# Mutating a minibinder against an HxlR-family regulator

The target was an HxlR-family DNA-binding transcriptional regulator from Amycolatopsis, or possibly one domain of it.

Target sequence: MRSTIDLLGRRWTLRIIWELSSSPAGFREMQRRCGNMSSSVLSSRLTELIGARLVAGDAGRYRLTPLGEELVRALQPLQEWNAKWEDELHA

Starting binder sequence: MSRKERVEIIIRKVKEFLKENGIKPVSSRKIEIAINLAEKQAKEEGLSPNLKNTLILIKALKMQ

Here is the predicted structure of the unmutated complex.
Amino acid sequence: MRSTIDLLGRRWTLRIIWELSSSPAGFREMQRRCGNMSSSVLSSRLTELIGARLVAGDAGRYRLTPLGEELVRALQPLQEWNAKWEDELHA
Amino acid sequence: MSRKERVEIIIRKVKEFLKENGIKPVSSRKIEIAINLAEKQAKEEGLSPNLKNTLILIKALKMQ
């Protein structure tokens, strides 16, 4: 739990997970989607996400594993709760 | 609405979320730090408001 929470809070981790939830991508495509992320940061994050079994890579393409897809789904109720924040912030 | 007022609302919402879900509470000071860190990171990474709010909670949980 705590090590997964630590990973999720690291730079670019949530962005990468969300991009891959939309569609699988190669390394260069991920850099392009994210704009200003360095190759070393992306490489490190992908290595960590693969080690956590949230991402799988094959022939230079990356995708969410079933566990990674479960994580994205588990965050869905939080997104609904986040919308309540936005309503109050516009008061 | 001032930034201070927005921060206070977010702190209250995070505390409510933790309480409603039986999660160990986090102090207002720690939540404020989490907000500041998440805002900087979200701007840097181009995160949507939803992902920024998710990141706030994640950082608050890391500070327990």

All structures and effects on binding described here were computed rather than measured, reflecting how a predictive model judged the interface.

## The edges of the interface and the middle of helix 3

Round 1 made R12→K + E44→M + I56→R in the starting binder, the first reference. Binder R12 had formed a salt bridge with target E88, and binder E44 another with target R11, while binder I56 had only grazed target W85. The variant was predicted to bind far more weakly and was dropped. It could not be placed reliably on the target. Disturbing both salt bridges may have been responsible, but no mutation was tested alone.

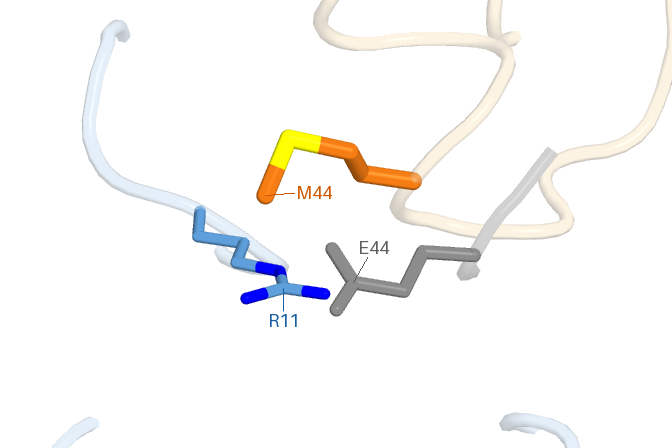
Binder E44→M beside target R11, with the old side chain in gray, the new one in orange and the target in blue. Throughout, dashed lines are the polar contacts of just the one model drawn; a bond that most other predictions lack is treated as absent in the text.

Round 2 tried L47→Q in the binder loop before helix 3, where leucine had rested against target R15. The mutation was expected to reduce affinity and was not kept. Glutamine found no stable partner, and although a few contacts appeared elsewhere, binder M1 left target L89. A polar amide was probably a poorer match for the hydrocarbon stretch of the arginine side chain.

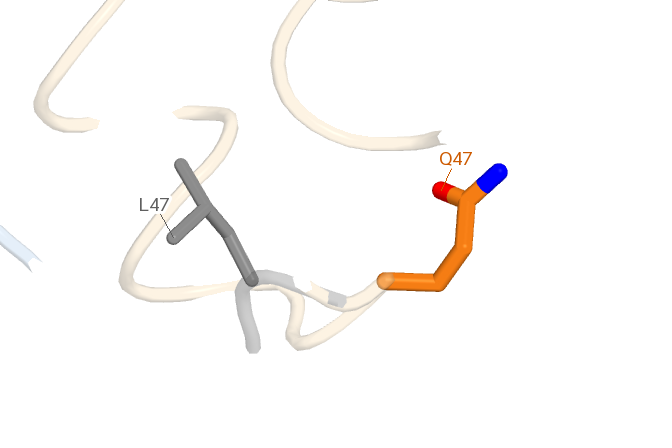
Binder L47→Q, with the old binder laid onto the new pose and no target residue near enough to draw.

Round 3 placed L55→D in helix 3, where leucine had lain against target G9 and L14. This was predicted to diminish binding greatly, so the reference stood. No dependable complex emerged. The likely cause was the cost of burying a short, charged side chain against a nonpolar surface.

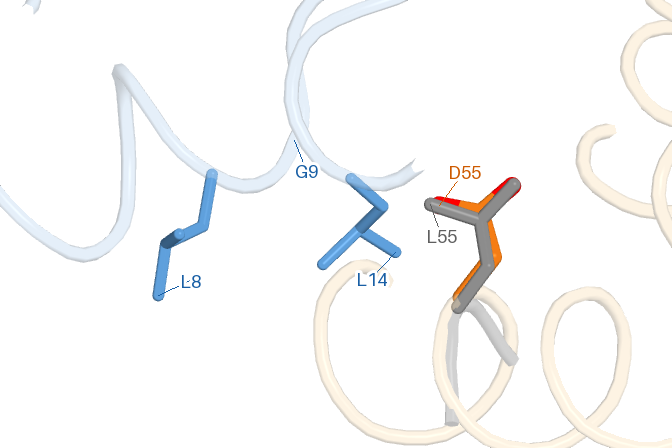
Binder L55→D with target L8, G9 and L14.

Round 4 combined E44→I + L51→M. The helix 2 glutamate had paired with target R11, and the helix 3 leucine had leaned on target W18. The variant was predicted to bind more weakly and was set aside. Methionine reached both L14 and W18 of the target, whereas isoleucine only brushed target W12. The missing salt bridge was a plausible cause, though methionine may have contributed.

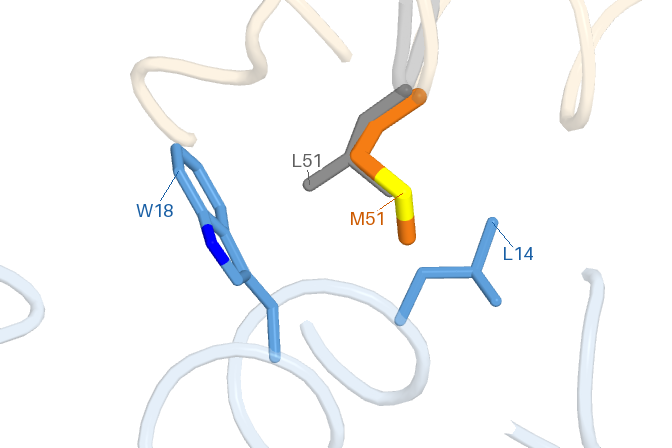
Binder L51→M with target L14 and W18.

## Helix 1 and the binder's contacts at either end of the target

Round 5 introduced V14→W in helix 1, where valine had touched target W85. Predicted affinity was about unchanged, and valine was retained. Tryptophan met target L78 and W81 instead. Binder N50 gained hydrogen bonds to target Q79, but binder M1 and R6 lost target L89. The site seemed to accept a large ring, with gains and losses roughly cancelling.

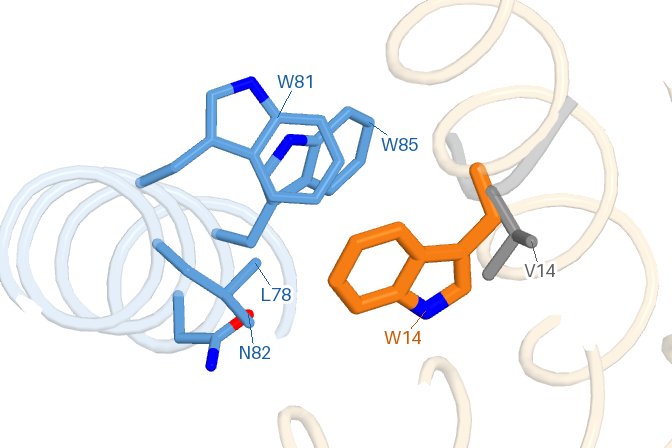
Binder V14→W among target L78, W81, N82 and W85.

Round 6 made E45→L + K62→R. In helix 2, binder E45 had nestled against target R11 and W12, hydrogen bonding to the latter's backbone and, through its own backbone, to target R15. Near the end of helix 3, binder K62 had touched target I5 and D6. The pair was expected to reduce affinity sharply and was discarded. The binder's position became uncertain. Leucine could not supply glutamate's side-chain hydrogen bond, a possible explanation, although the arginine's share was unknown.

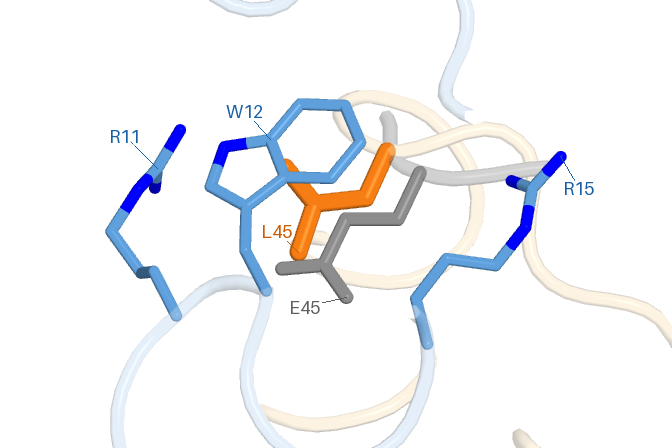
Binder E45→L with target R11, W12 and R15.

Round 7 tested M1→P + N50→G. The binder's terminal methionine had contacted target L89, and its N50, early in helix 3, had used its backbone to hydrogen bond with target N82. The pair was predicted to boost binding, and this variant became the reference. Proline only skimmed target L89, and glycine lay in light contact with target Q79 and N82. These contacts did not explain the gain, and neither mutation could be credited alone.

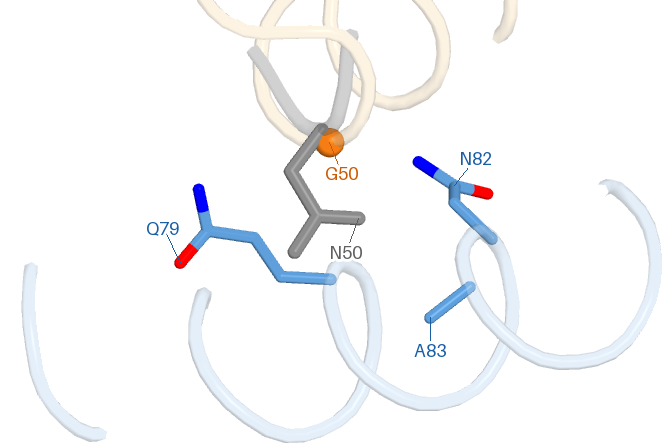
Binder N50→G near target Q79, N82 and A83.

Round 8 added I10→P + L51→V to that reference. The helix 1 isoleucine had sat against target W85, and the leucine against target W18. Much weaker binding was predicted, and neither mutation was kept. Proline still met target W85, but valine traded target W18 for L14, and binder Q41 lost its hydrogen bond to the backbone of target G9. Proline may have strained the helix, and valine may have been too short to reach the tryptophan.

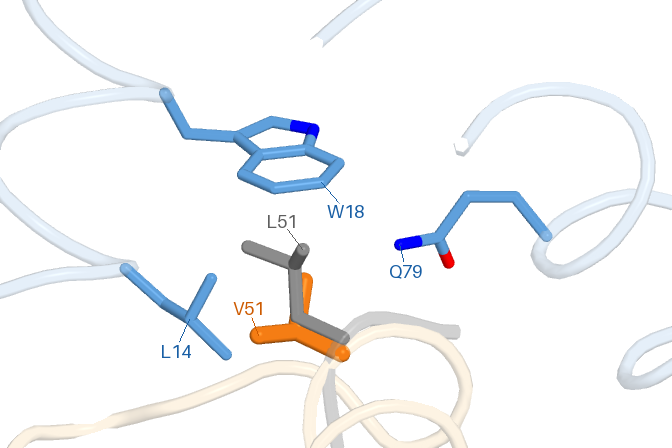
Binder L51→V with target L14, W18 and Q79.

Round 9 made K13→H in helix 1. Lysine had run along target W85 and formed a salt bridge with target E88. The variant was predicted to bind about as tightly as the reference, which stayed in place. Histidine kept the tryptophan contact and hydrogen bonded to the glutamate, which binder I9 now touched too. A full positive charge therefore seemed dispensable here.

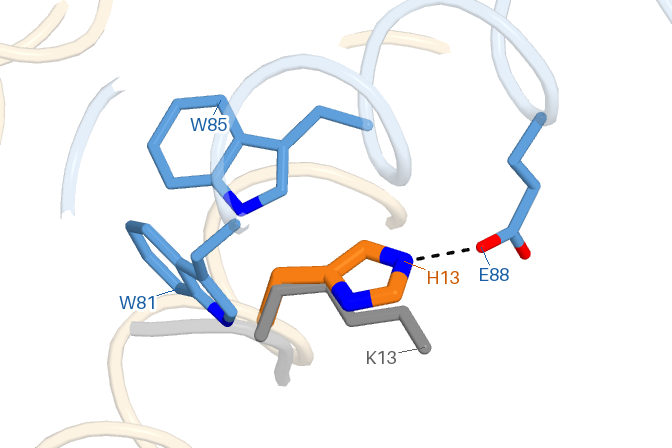
Binder K13→H with target W81, W85 and E88.

Round 10 paired F17→V + L61→W. The helix 1 phenylalanine had contacted target L78, while the helix 3 leucine had no consistent partner in this reference. The mutations were predicted to diminish binding markedly and were dropped. Valine touched target W81 instead of L78, and the new tryptophan met target I5. Shrinking the phenylalanine may have left a hydrophobic gap, though the added bulk at binder position 61 could also have hurt.

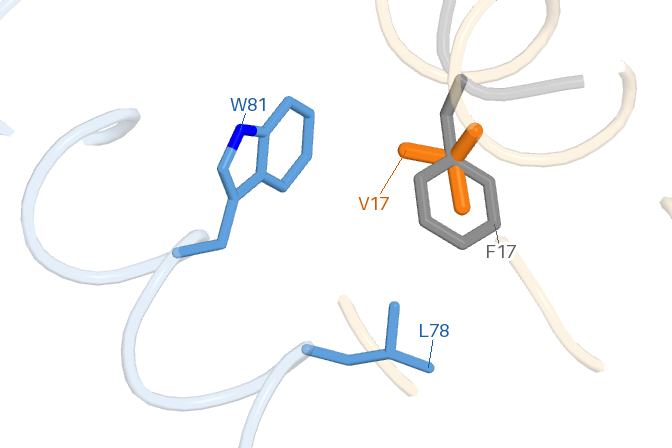
Binder F17→V with target L78 and W81.

## The binding face of helix 3

Round 11 tried L51→F alone, replacing the leucine that lay against target W18. A large reduction in affinity was expected, so leucine stayed. The model found no convincing arrangement of the two proteins. Since phenylalanine is also hydrophobic, its larger, rigid ring was the likely difficulty.

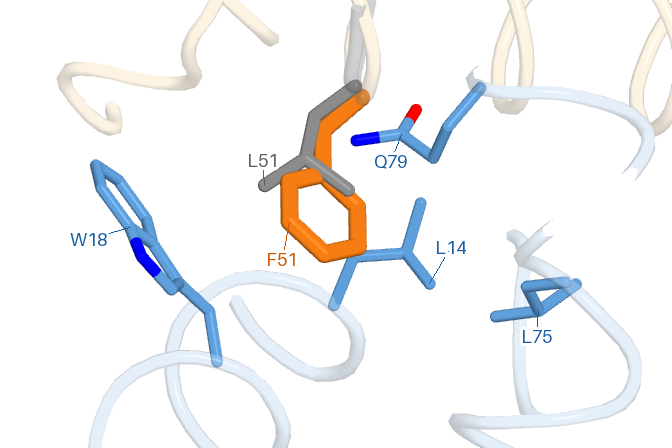
Binder L51→F among target L14, W18, L75 and Q79.

Round 12 combined K13→H + I58→V + K62→Q. Binder K13 had engaged target W85 and E88, binder I58 had touched target L8 and L14, and binder K62 had lain against target I5 and D6. The variant was predicted to bind more tightly, and all three mutations entered the reference. Histidine contacted target W81 and W85 and hydrogen bonded to target E88. Valine met target I5 and L8, while glutamine kept target I5 and hydrogen bonded to target D6. Binder L61 also settled against target I5. Because K13→H alone had been neutral, the gain probably involved the helix 3 mutations, whose effects could not be separated.

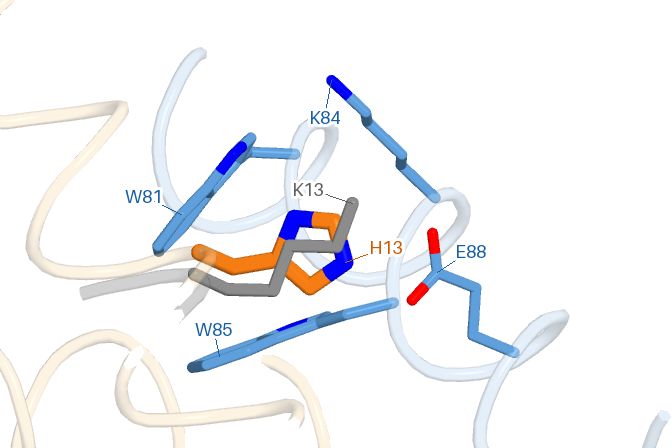
Binder K13→H with target W81, K84, W85 and E88.

Round 13 made L51→E + Q62→E. The leucine had adjoined target W18, and the glutamine had touched target I5 and hydrogen bonded to target D6. The pair was expected to reduce affinity greatly and was rejected. Both glutamates kept those neighbours, but binder E62 lost the hydrogen bond and brought its negative charge close to target D6. That repulsion, burial of a charge beside target W18, or both could account for the result.

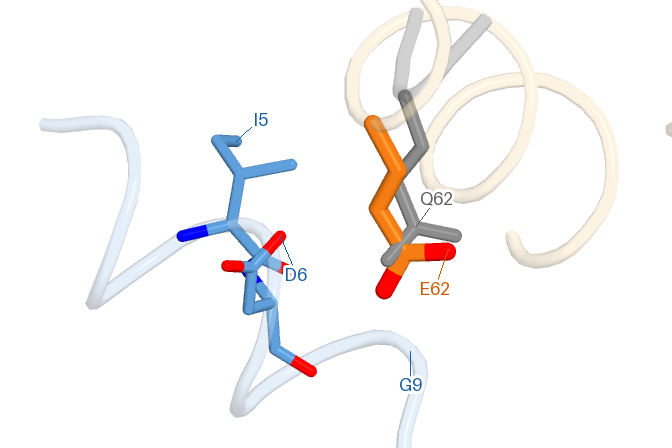
Binder Q62→E with target I5, D6 and G9.

Round 14 tested L55→I, at a leucine that in this reference rested on target L14. The variant was predicted to bind far more weakly and was not kept. Isoleucine still touched target L14. Binder Q41 lost its hydrogen bond to the backbone of target G9, while binder T54 gained one to target Q79. These shifts hardly explained so large an effect, although branching close to the backbone may have suited the helix or the site poorly.

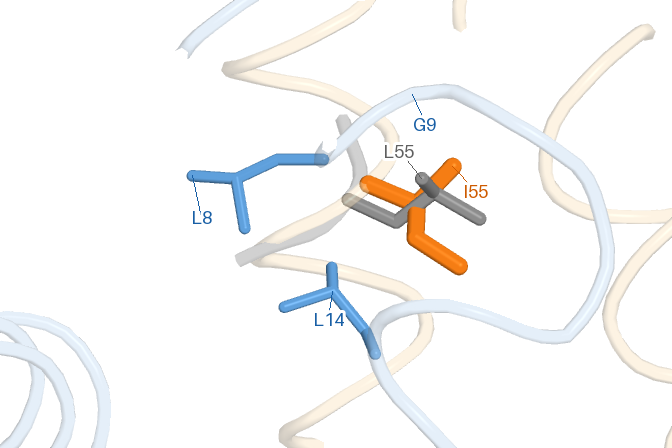
Binder L55→I with target L8, G9 and L14.

Round 15 introduced N53→A in helix 3. Asparagine had hydrogen bonded to target N82 and pressed against both it and target W85. The mutation was expected to enhance affinity greatly and joined the reference. Alanine gave up the hydrogen bond but fitted against target W81, N82 and W85. Binder V14 replaced binder H13 as a contact of target W81, and binder P1 reached target H90 and A91. A small, helix-favoring methyl group probably let the surfaces fit together without burying a polar amide beside the tryptophans.

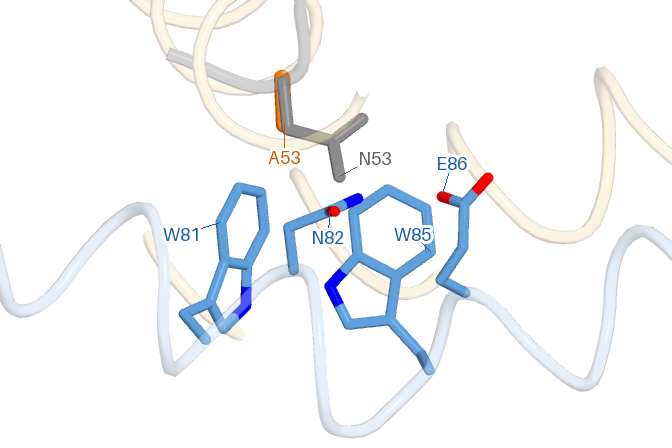
Binder N53→A with target W81, N82, W85 and E86.

## Helix 2, the following loop and the flanking hydrophobic contacts

Round 16 made E45→F. Glutamate had lain against target R11 and W12, with a hydrogen bond to the latter's backbone and another from its own backbone to target R15. The mutation was predicted to diminish binding severely, and glutamate was retained. Phenylalanine touched all three residues and kept the bond to target R15, but not the one to target W12. Binder Q41 and Q62 also lost hydrogen bonds to the target backbone. Together with round 6, this suggested that nonpolar contact could not replace glutamate's hydrogen-bond acceptor.

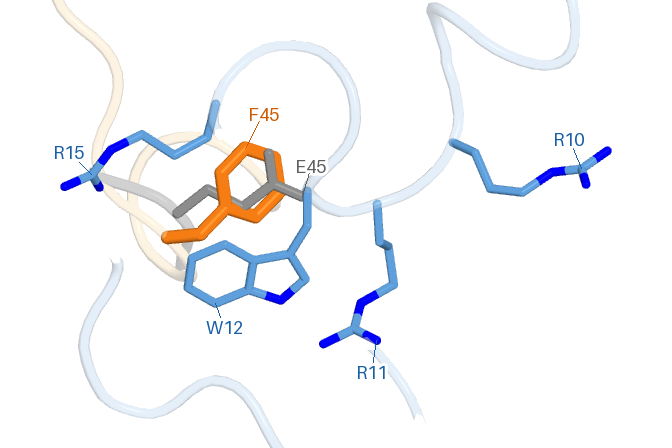
Binder E45→F with target R10, R11, W12 and R15.

Round 17 combined F17→R + S48→T + L61→F. The phenylalanine had covered target L78 and W81, the loop serine had just reached target Q79, and the leucine had touched target I5. Far weaker binding was predicted, leaving the reference unchanged. Arginine held only target W81, threonine had no lasting contact, and the new phenylalanine stayed on target I5. Binder P1 came away from the target's C-terminus. As in round 10, losing the ring against target L78 was a plausible cause, but both rounds also enlarged binder residue 61.

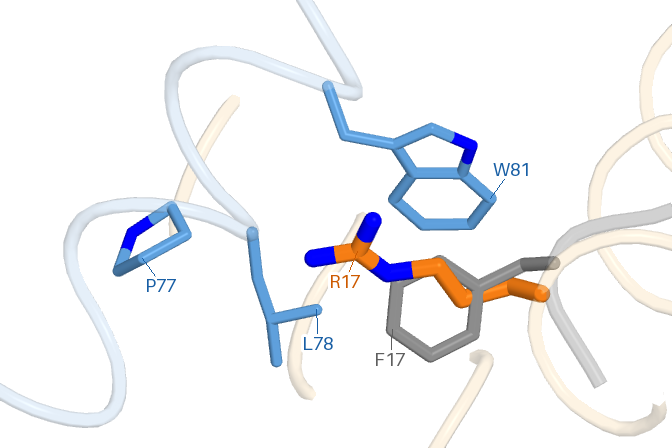
Binder F17→R with target P77, L78 and W81.

Round 18 tried V14→A + E44→Y + L61→V. The valine had contacted target W81 and the leucine target I5, while the glutamate had a salt bridge to target R11 and a backbone hydrogen bond to target N36. The set was expected to reduce affinity and was dropped. Alanine still met target W81, but the new valine only grazed target R2 and I5. Tyrosine kept the backbone bond and leaned on target W12. Loss of the salt bridge again offered an explanation, alongside thinner packing at the end of helix 3.

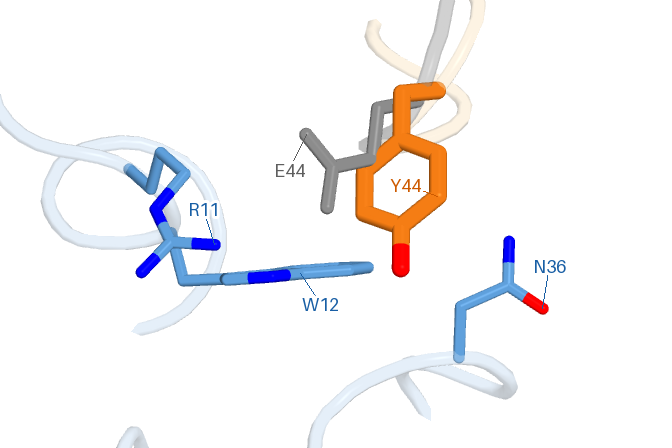
Binder E44→Y with target R11, W12 and N36.

Round 19 paired V14→T + L47→V, at residues that had rested against target W81 and R15, respectively. The variant was predicted to bind much more weakly and was not adopted. Threonine scarcely reached target W81, while valine kept target R15. Binder P1, L51 and L55 lost contacts with target A91, Q79 and G9, respectively. A hydroxyl beside the tryptophan or a shorter loop side chain may have shifted the binder.

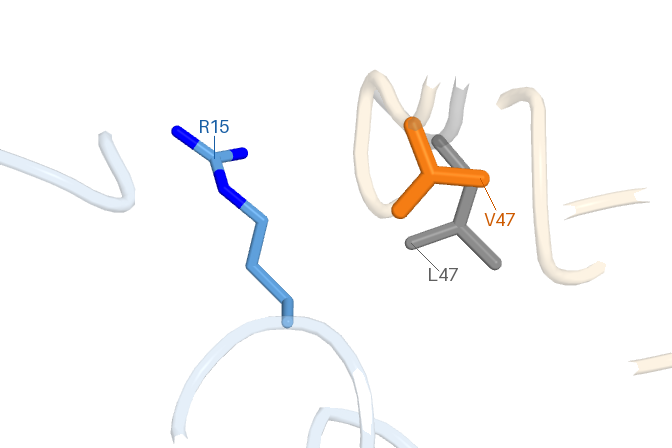
Binder L47→V beside target R15.

## The interface as a whole

The best design was the reference from round 15, carrying M1→P + K13→H + N50→G + N53→A + I58→V + K62→Q. Its interface was modelled with confidence, and it was predicted to bind far more tightly than the starting binder.

Final binder sequence: PSRKERVEIIIRHVKEFLKENGIKPVSSRKIEIAINLAEKQAKEEGLSPGLKATLILVKALQMQ

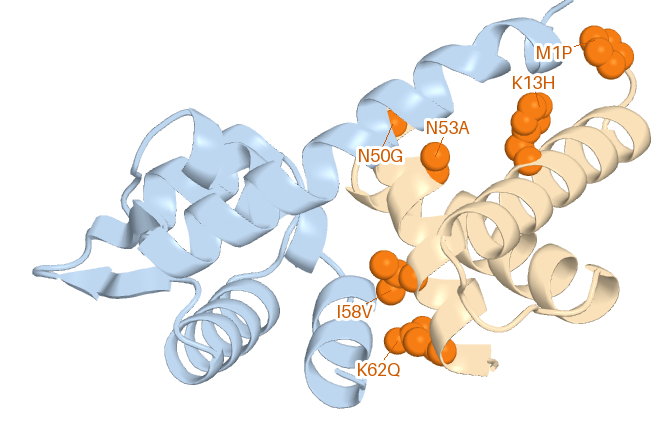
The final complex, with the target in pale blue, the binder in pale orange and the side chains that differ from the start as orange spheres.

The predictions favored a closely fitted, mostly nonpolar face on binder helix 3. Alanine at position 53, facing target W81, N82 and W85, gave the only gain traced to a single mutation. Leucine was preferred at binder position 51, against target W18, and at position 55, against target G9 and L14, where even isoleucine fared poorly. Binder V58 and Q62, near target I5, D6 and L8, were favored in combination with binder H13, and binder P1 and G50 as a pair.

Around this core, the predictions favored binder E45 for its hydrogen bond to the backbone of target W12, and binder L47 against target R15. Support for binder E44 opposite target R11, and for binder F17 over target L78 and W81, came only from combined mutations. Helix 1 offered some latitude, accepting lysine or histidine at position 13 and valine or tryptophan at position 14. The predictions disfavored charge or altered shape at the core leucines, a polar residue at binder position 47 and a nonpolar one at position 45. Less directly, they also argued against proline within helix 1 and an acidic side chain beside target D6.